# Mutating a minibinder against an IS3/IS911 family transposase

The target is an IS3/IS911 family transposase from Bacillota, possibly just one domain: MRIKGVRKNLTLEDRVEVVKHYLEISRDYSETAIKFEVSYQQVYQWVQKYNKFGVDGLIDRRGKRKAEDELTEVEKLKLNIKLLEAKNRRIELENAFLKKLNELEGV

The starting design is a 74-residue minibinder: DDDDDDDEEIIAEIAAAMVDKVLKKIAKIKSSSSDPSERRKKFEKLASDVVNEVFDNYPNPKFAELILKQLKKQ

A model of the two together, with the target as the first chain:
């Protein structure tokens, strides 16, 4: 039986996966919120904070999540690379489309 | 097992229709402007609009890759 209510205790890894899905797959806050069983506002805020501060913007430094603030710089860098690679894959596909469309104009 | 094959055939039809639409719009740009600089600006907007349409309608990168693959066969 599914546990009633909002998913509790989302880890940093969980928040990273939410942002990754938005950046690579959906570009839709509502779809992403439904998929991960979180609120629209949470997805919106996490994406905005990631855009401004990288993974540091996803780290919860309040109360019981102070352990996330103690991540090493290497661990934070690995998460930033994961999100950048997802964003880059999407951008590279967009660029490949534009290149092919330019070739079709010459036909 | 047919799901993958059906998806590829559906994507091929979508890509063919998109190529046909793009070629018709290019021909319209060529017929509506004699200034090469204006024609290039119109084409750049067309290309941007097409990319946005693909990613708005097929946001999954795997579908976009399949569409691109079919376009490259043109």
């Amino acid at each position: 039986m599914r546990i009633k209510g909002v998913r509790k205790n989302l880890t940093l890894e969980d928040r990273v996966e939410v942002v990754k899905h938005y950046l690579e797959i959906s570009r839709d806050y509502s779809e992403t919120a439904i998929k991960f069983e979180v609120s629209y506002q949470q997805v919106y805020q996490w994406v905005q904070k990631y855009n401004k501060f990288g993974v540091d913007g996803l780290i919860d430094r309040r109360g019981k999540r102070k352990a996330e603030d103690e991540l090493t710089e290497v661990e934070k860098l690995k998460l930033n690379i994961k999100l950048l690679e997802a964003k880059n894959r999407r951008i590279e596909l967009e660029n490949a489309f534009l290149k092919k469309l330019n070739e079709l104009e010459g036909v | 097992d047919d799901d993958d094959d059906d998806d590829e055939e559906i994507i091929a039809e979508i890509a063919a229709a998109m190529v046909d639409k793009v070629l018709k719009k290019i021909a319209k740009i060529k017929s509506s402007s004699s200034d090469p600089s204006e024609r290039r600006k119109k084409f750049e907007k067309l290309a941007s609009d097409v990319v946005n349409e693909v990613f708005d309608n097929y946001p999954n990168p795997k579908f976009a890759e399949l569409i691109l693959k079919q376009l490259k066969k043109q």

The site centres on a target helix presenting hydrophobic Leu93, Phe97, Leu98 and Leu101 among charged Arg90, Glu94 and Glu105, with Glu24 and Ile25 nearby. All three binder helices reach it.

Every structure here is a model, so every effect on binding is a prediction. Each round mutates the best design so far, the incumbent.

## Round 1: lysine in place of Phe43, glycine of Ala47, threonine of Leu68, phenylalanine of Leu71

On binder helix 2, Phe43 touches target Leu101, Asn102 and Glu105, and Ala47 touches Leu101. On helix 3, Leu68 and Leu71 meet target Phe97, with Leu68 also reaching Ala96.

Predicted binding is worse than the incumbent's. No reliable pose emerges. Lost hydrophobic surface or a helix loosened by glycine could be responsible.

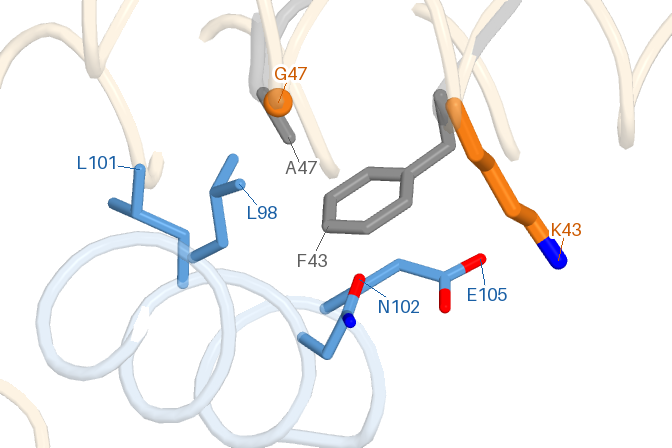
Lys43 and Gly47 near target Leu98, Leu101, Asn102 and Glu105, with old side chains gray, new ones orange and target residues blue. Each close-up shows one of several predicted models, with close polar atoms joined by dashes; the text counts only contacts that most of the models share.

## Round 2: leucine in place of Val51, arginine of Lys62, methionine of Leu68, threonine of Leu71

Binder Val51 rests on target Glu94, Phe97 and Leu98. Leu68 and Leu71 flank Phe97, while Lys62 has no lasting partner.

Predicted affinity is reduced. The model cannot place this variant with confidence, perhaps because three of Phe97's neighbours change together.

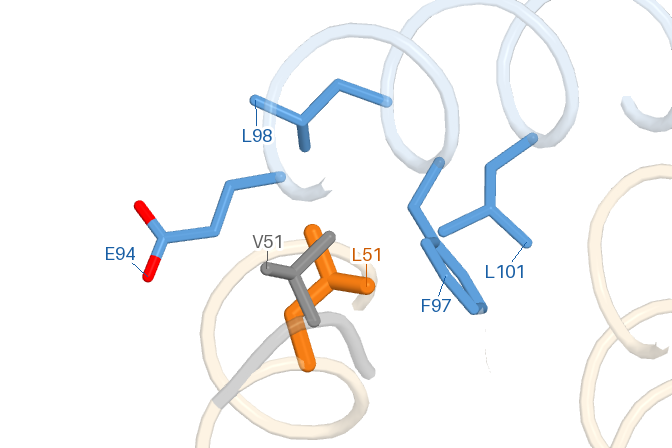
Leucine replacing Val51, near target Glu94, Phe97, Leu98 and Leu101.

## Round 3: leucine in place of Ile26 and of Phe55

Ile26, on binder helix 1, touches target Glu105. Phe55, on helix 2, spans target Arg90, Leu93, Glu94 and Phe97.

The pair is predicted to hinder binding. Docking is again uncertain. Leucine may cover less than the ring does, but neither mutation is tested alone.

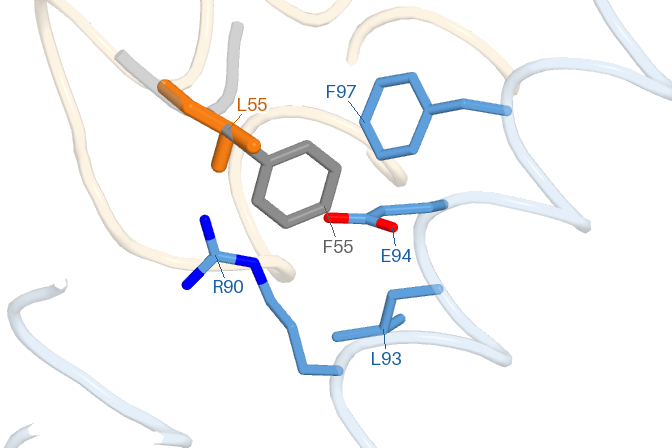
Leucine replacing Phe55, near target Arg90, Leu93, Glu94 and Phe97.

## Round 4: tyrosine in place of Phe43, isoleucine of Val50, threonine of Asn52, lysine of Phe55

All four lie on binder helix 2. Phe43 and Val50 touch target Leu101, Phe55 covers the patch from Arg90 to Phe97, and Asn52 makes no consistent contact.

The modelled interaction is reinforced, and this variant becomes the incumbent. The pose shifts: Tyr43 keeps target Leu101 and Glu105, while Ile50 meets Phe97. Thr52 hydrogen-bonds to target Arg90 and the Ser26 backbone, and Lys55 touches Ile25 and forms a salt bridge with Glu24. Binder Arg39 also pairs with Glu105. These polar anchors plausibly help, though the credit is shared.

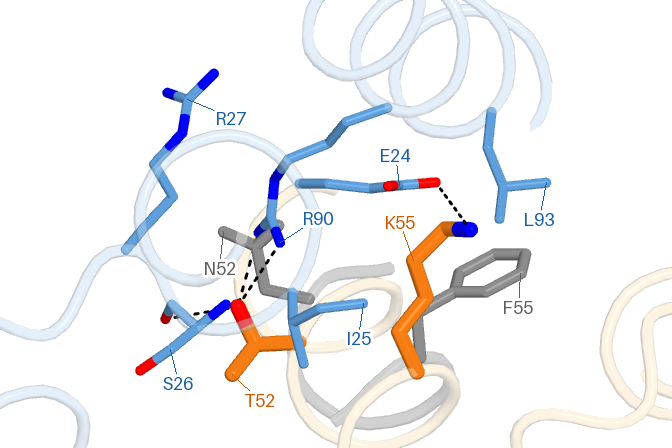
Lys55 and Thr52 replacing phenylalanine and asparagine, near target Glu24, Ile25, Ser26 and Arg90.

## Round 5: arginine in place of Ile26, phenylalanine of Leu71

Binder Ile26 now lies against target Leu101 and Leu104, and Leu71 against Phe97 and Leu104.

Predicted binding is on par with the incumbent's, so neither mutation is kept. Arg26 retains both leucines, and Phe71 touches Phe97, Lys100 and Leu101. The packing seems rearranged without net gain.

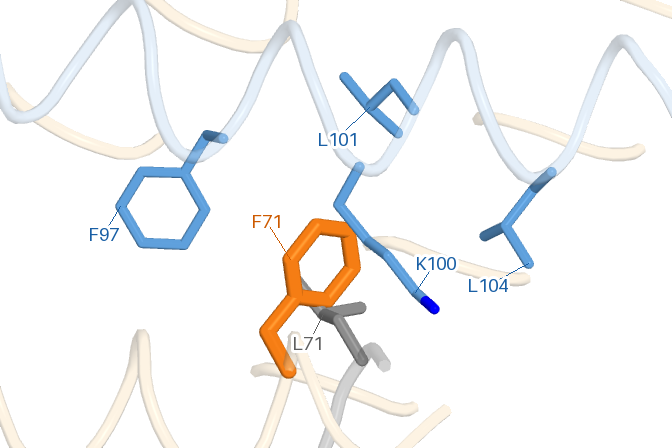
Phenylalanine replacing Leu71, near target Phe97, Lys100, Leu101 and Leu104.

## Round 6: aspartate in place of Ser48

Ser48, on binder helix 2, hydrogen-bonds to target Arg90 and Glu94.

Computed affinity is reduced. Asp48 forms salt bridges with target Arg27 and Arg90 but sits close to Glu94, and binder Thr52 loses target Ser26. Repulsion and the lost contacts probably outweigh the new bridges. A neutral hydroxyl can serve partners of both charges.

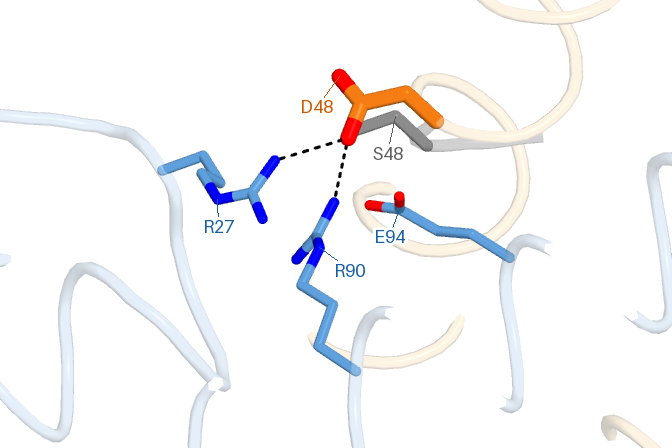
Aspartate replacing Ser48, near target Arg27, Arg90 and Glu94.

## Round 7: arginine in place of Ile26

This time binder Ile26, the neighbour of target Leu101 and Leu104, changes alone.

The mutation is predicted to be binding-neutral and is dropped. Arg26 touches both leucines, hydrogen-bonds to their backbone and pairs with Glu105. However, binder Lys30 loses Glu105 and Leu71 loses Leu104, which may cancel the gains.

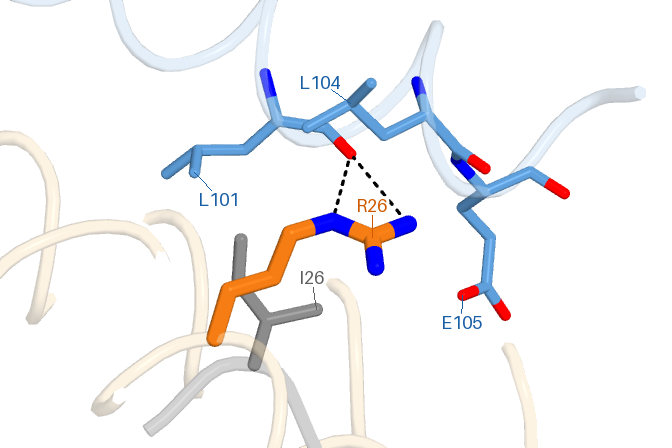
Arginine replacing Ile26, near target Leu101, Leu104 and Glu105.

## Round 8: glutamine in place of Lys30

Lys30, on binder helix 1, leans against target Glu105.

The modelled interaction is severely undermined, with no dependable pose. Positive charge near the target's acidic chain end may matter more than one contact suggests.

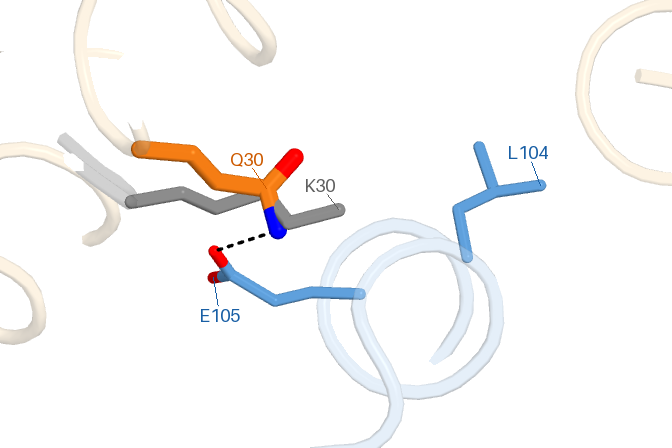
Glutamine replacing Lys30, near target Leu104 and Glu105.

## Round 9: leucine in place of Asp56

Asp56, on binder helix 2, sits near the like charge of target Glu31.

Predicted binding is far better than the incumbent's, and Leu56 is carried forward. It nestles against target Ile25, Ser26 and Glu31, while binder Ala64 gains Phe97. One mutation apparently both removes repulsion and adds hydrophobic packing.

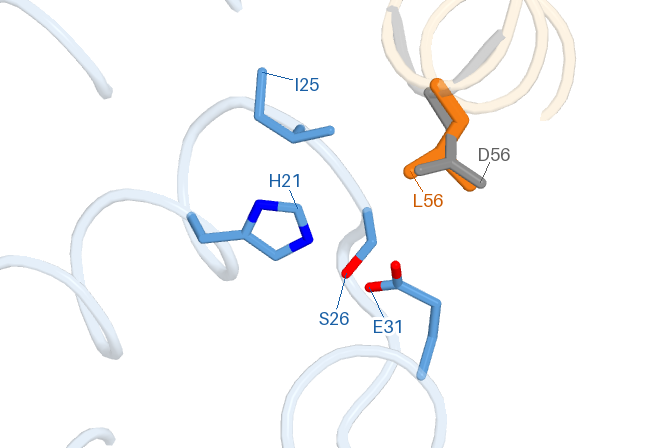
Leucine replacing Asp56, near target His21, Ile25, Ser26 and Glu31.

## Round 10: lysine in place of Leu46, glutamine of Leu56

On binder helix 2, Leu46 touches target Leu101, and Leu56 covers Ile25, Ser26 and Glu31.

Predicted affinity is sharply reduced. Lys46 finds no stable partner, Gln56 keeps only Ile25, and helix 3 contacts rearrange. Either leucine, or both, probably supplies packing that a polar side chain cannot.

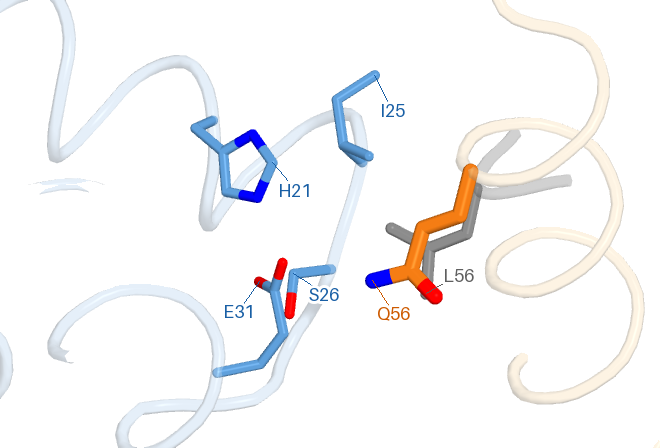
Glutamine replacing Leu56, near target His21, Ile25, Ser26 and Glu31.

## Round 11: leucine in place of Glu44, glutamate of Leu71

Glu44, on binder helix 2, touches target Leu98. Leu71 contacts Phe97 and Leu104.

Together the mutations hinder binding in the model. Leu44 only grazes Leu98, and Glu71 leaves its hydrophobic partners and just brushes Lys100. Charge probably suits position 71 poorly, though its effect is not isolated.

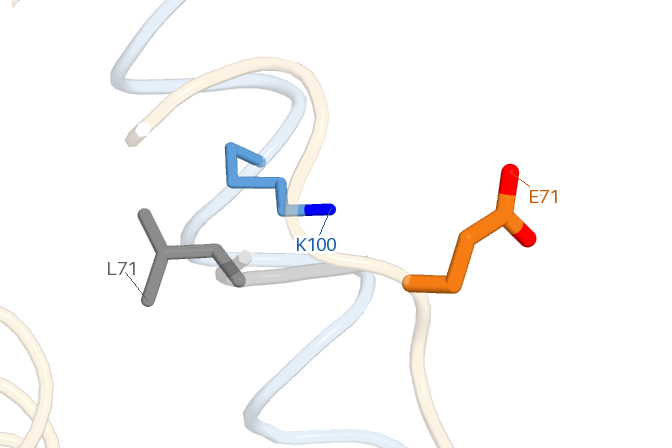
Glutamate replacing Leu71, near target Lys100.

## Round 12: glutamate in place of Ile67, methionine of Leu68

Both helix 3 residues press on target Phe97, and Leu68 also on Ala96.

The predicted interaction is strongly undermined, and no trustworthy pose remains. Burying a carboxylate against an aromatic ring is a likely cost, but methionine may contribute.

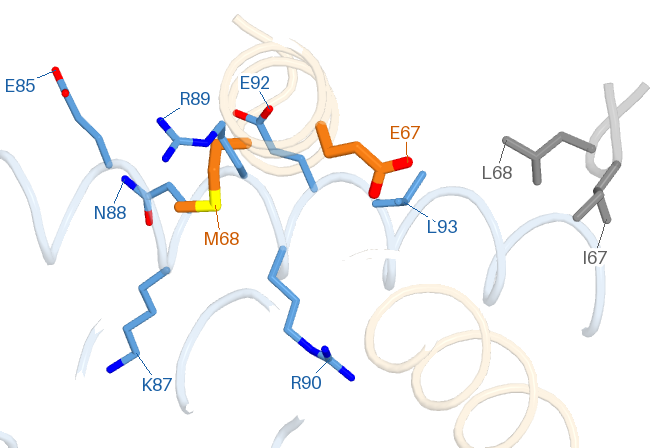
Glu67 and Met68 replacing isoleucine and leucine, with target residues including Arg89, Arg90, Glu92 and Leu93.

## Round 13: glutamate in place of Lys30, methionine of Thr52

Binder Lys30 touches target Glu105 and hydrogen-bonds to the backbone of Leu104 and Glu105. Thr52 links target Ser26 and Arg90.

Predicted binding is far worse than the incumbent's, and the placement is uncertain. Glu30 would face a like charge, and Met52 lacks threonine's hydroxyl, so either could be costly.

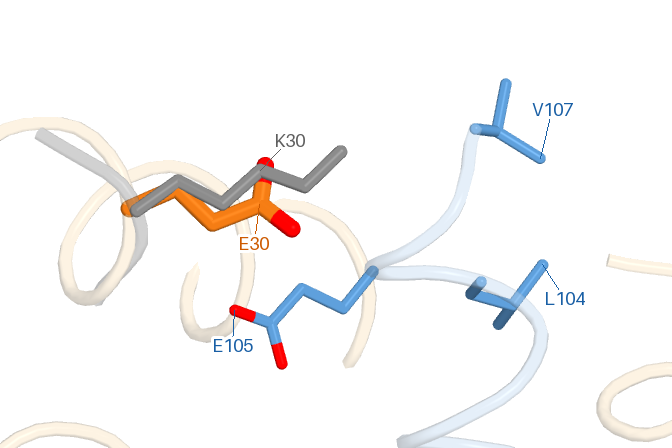
Glutamate replacing Lys30, near target Leu104, Glu105 and Val107.

## Round 14: histidine in place of Thr52

Binder Thr52 hydrogen-bonds to target Arg90 and the Ser26 backbone.

Computed affinity is greatly reduced. His52 keeps the Ser26 contacts but loses Arg90, suggesting that a compact hydroxyl is better shaped to bridge the two target segments.

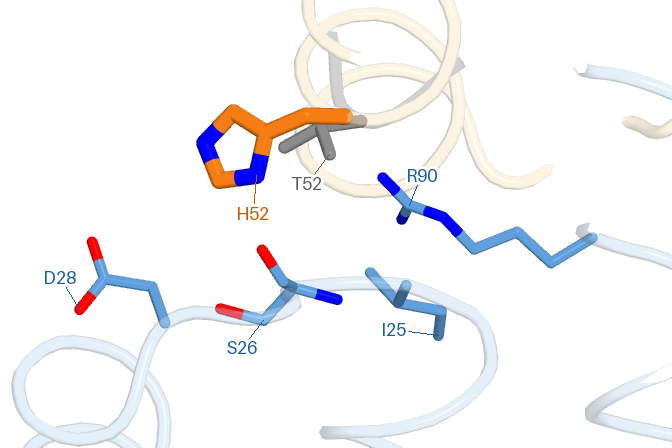
Histidine replacing Thr52, near target Ile25, Ser26, Asp28 and Arg90.

## Round 15: serine in place of Ile26, glutamate of Lys72

Binder Ile26 touches target Leu101 and Leu104. Lys72, on helix 3, rests against target Lys100.

The pair is predicted to help binding and joins the incumbent. Glu72 forms a salt bridge with Lys100. The new serine scarcely reaches the leucines, while binder Leu23 picks up Leu104. Turning like charges into opposite ones is the likelier benefit, but neither mutation is tested separately.

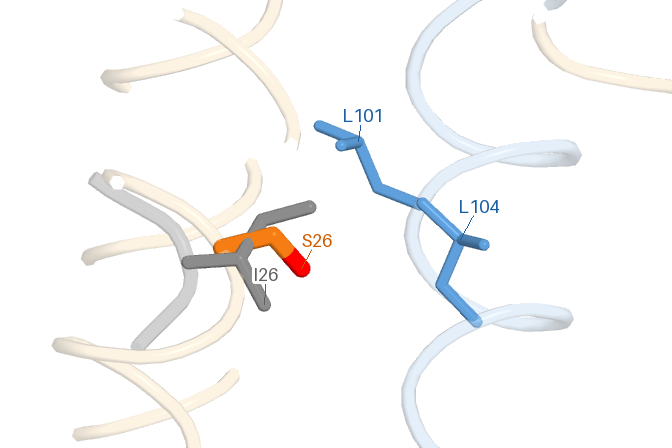
Serine replacing Ile26, near target Leu101 and Leu104.

## Round 16: tryptophan in place of Lys30

Binder Lys30 still contacts target Glu105.

The modelled interaction is heavily undermined. Trp30 lands by target Glu24 and Arg90, implying a different pose. As with glutamine and glutamate, losing the positive charge may be the cause.

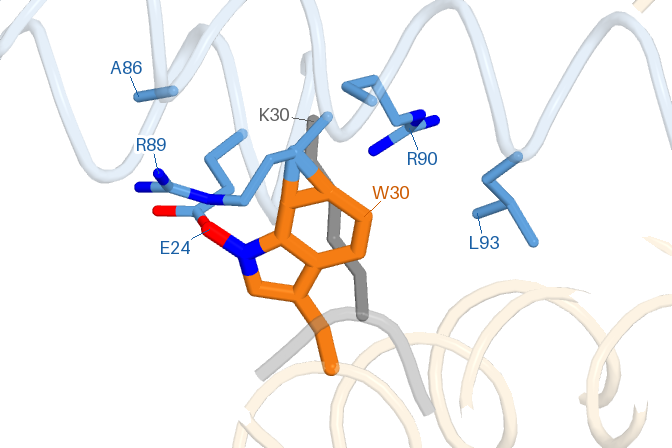
Tryptophan replacing Lys30, with target Glu24, Ala86, Arg89, Arg90 and Leu93.

## The resulting design

The best design comes from round 15 and carries the mutations of rounds 4, 9 and 15: DDDDDDDEEIIAEIAAAMVDKVLKKSAKIKSSSSDPSERRKKYEKLASDIVTEVKLNYPNPKFAELILKQLEKQ

Its interface is modelled with confidence, and its predicted binding is far better than the start's.

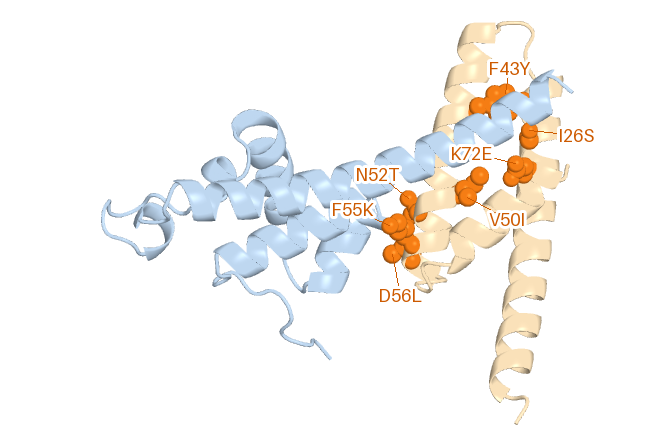
The whole complex, target pale blue and binder pale orange, with side chains that differ from the start as orange spheres.

## What this target wants

The predictions favor a hydrophobic core around target Phe97, formed by binder Ala47, Ile50, Val51, Ile67, Leu68 and Leu71. Binder Tyr43 and Leu46 extend it over target Leu101, and Leu56 adds a patch at Ile25.

Around that core they favor small hydroxyl side chains at binder positions 48 and 52, facing target Arg90. They also favor complementary charges: binder Lys30 and Arg39 near Glu105, Lys55 near Glu24, and Glu72 near Lys100. Binder position 26 appears tolerant.

The models argue against replacing Lys30, enlarging Thr52, or placing acids at binder positions 48 and 56, beside target Glu94 and Glu31. Charges in the hydrophobic core also look unfavorable, although that evidence comes from combined mutations.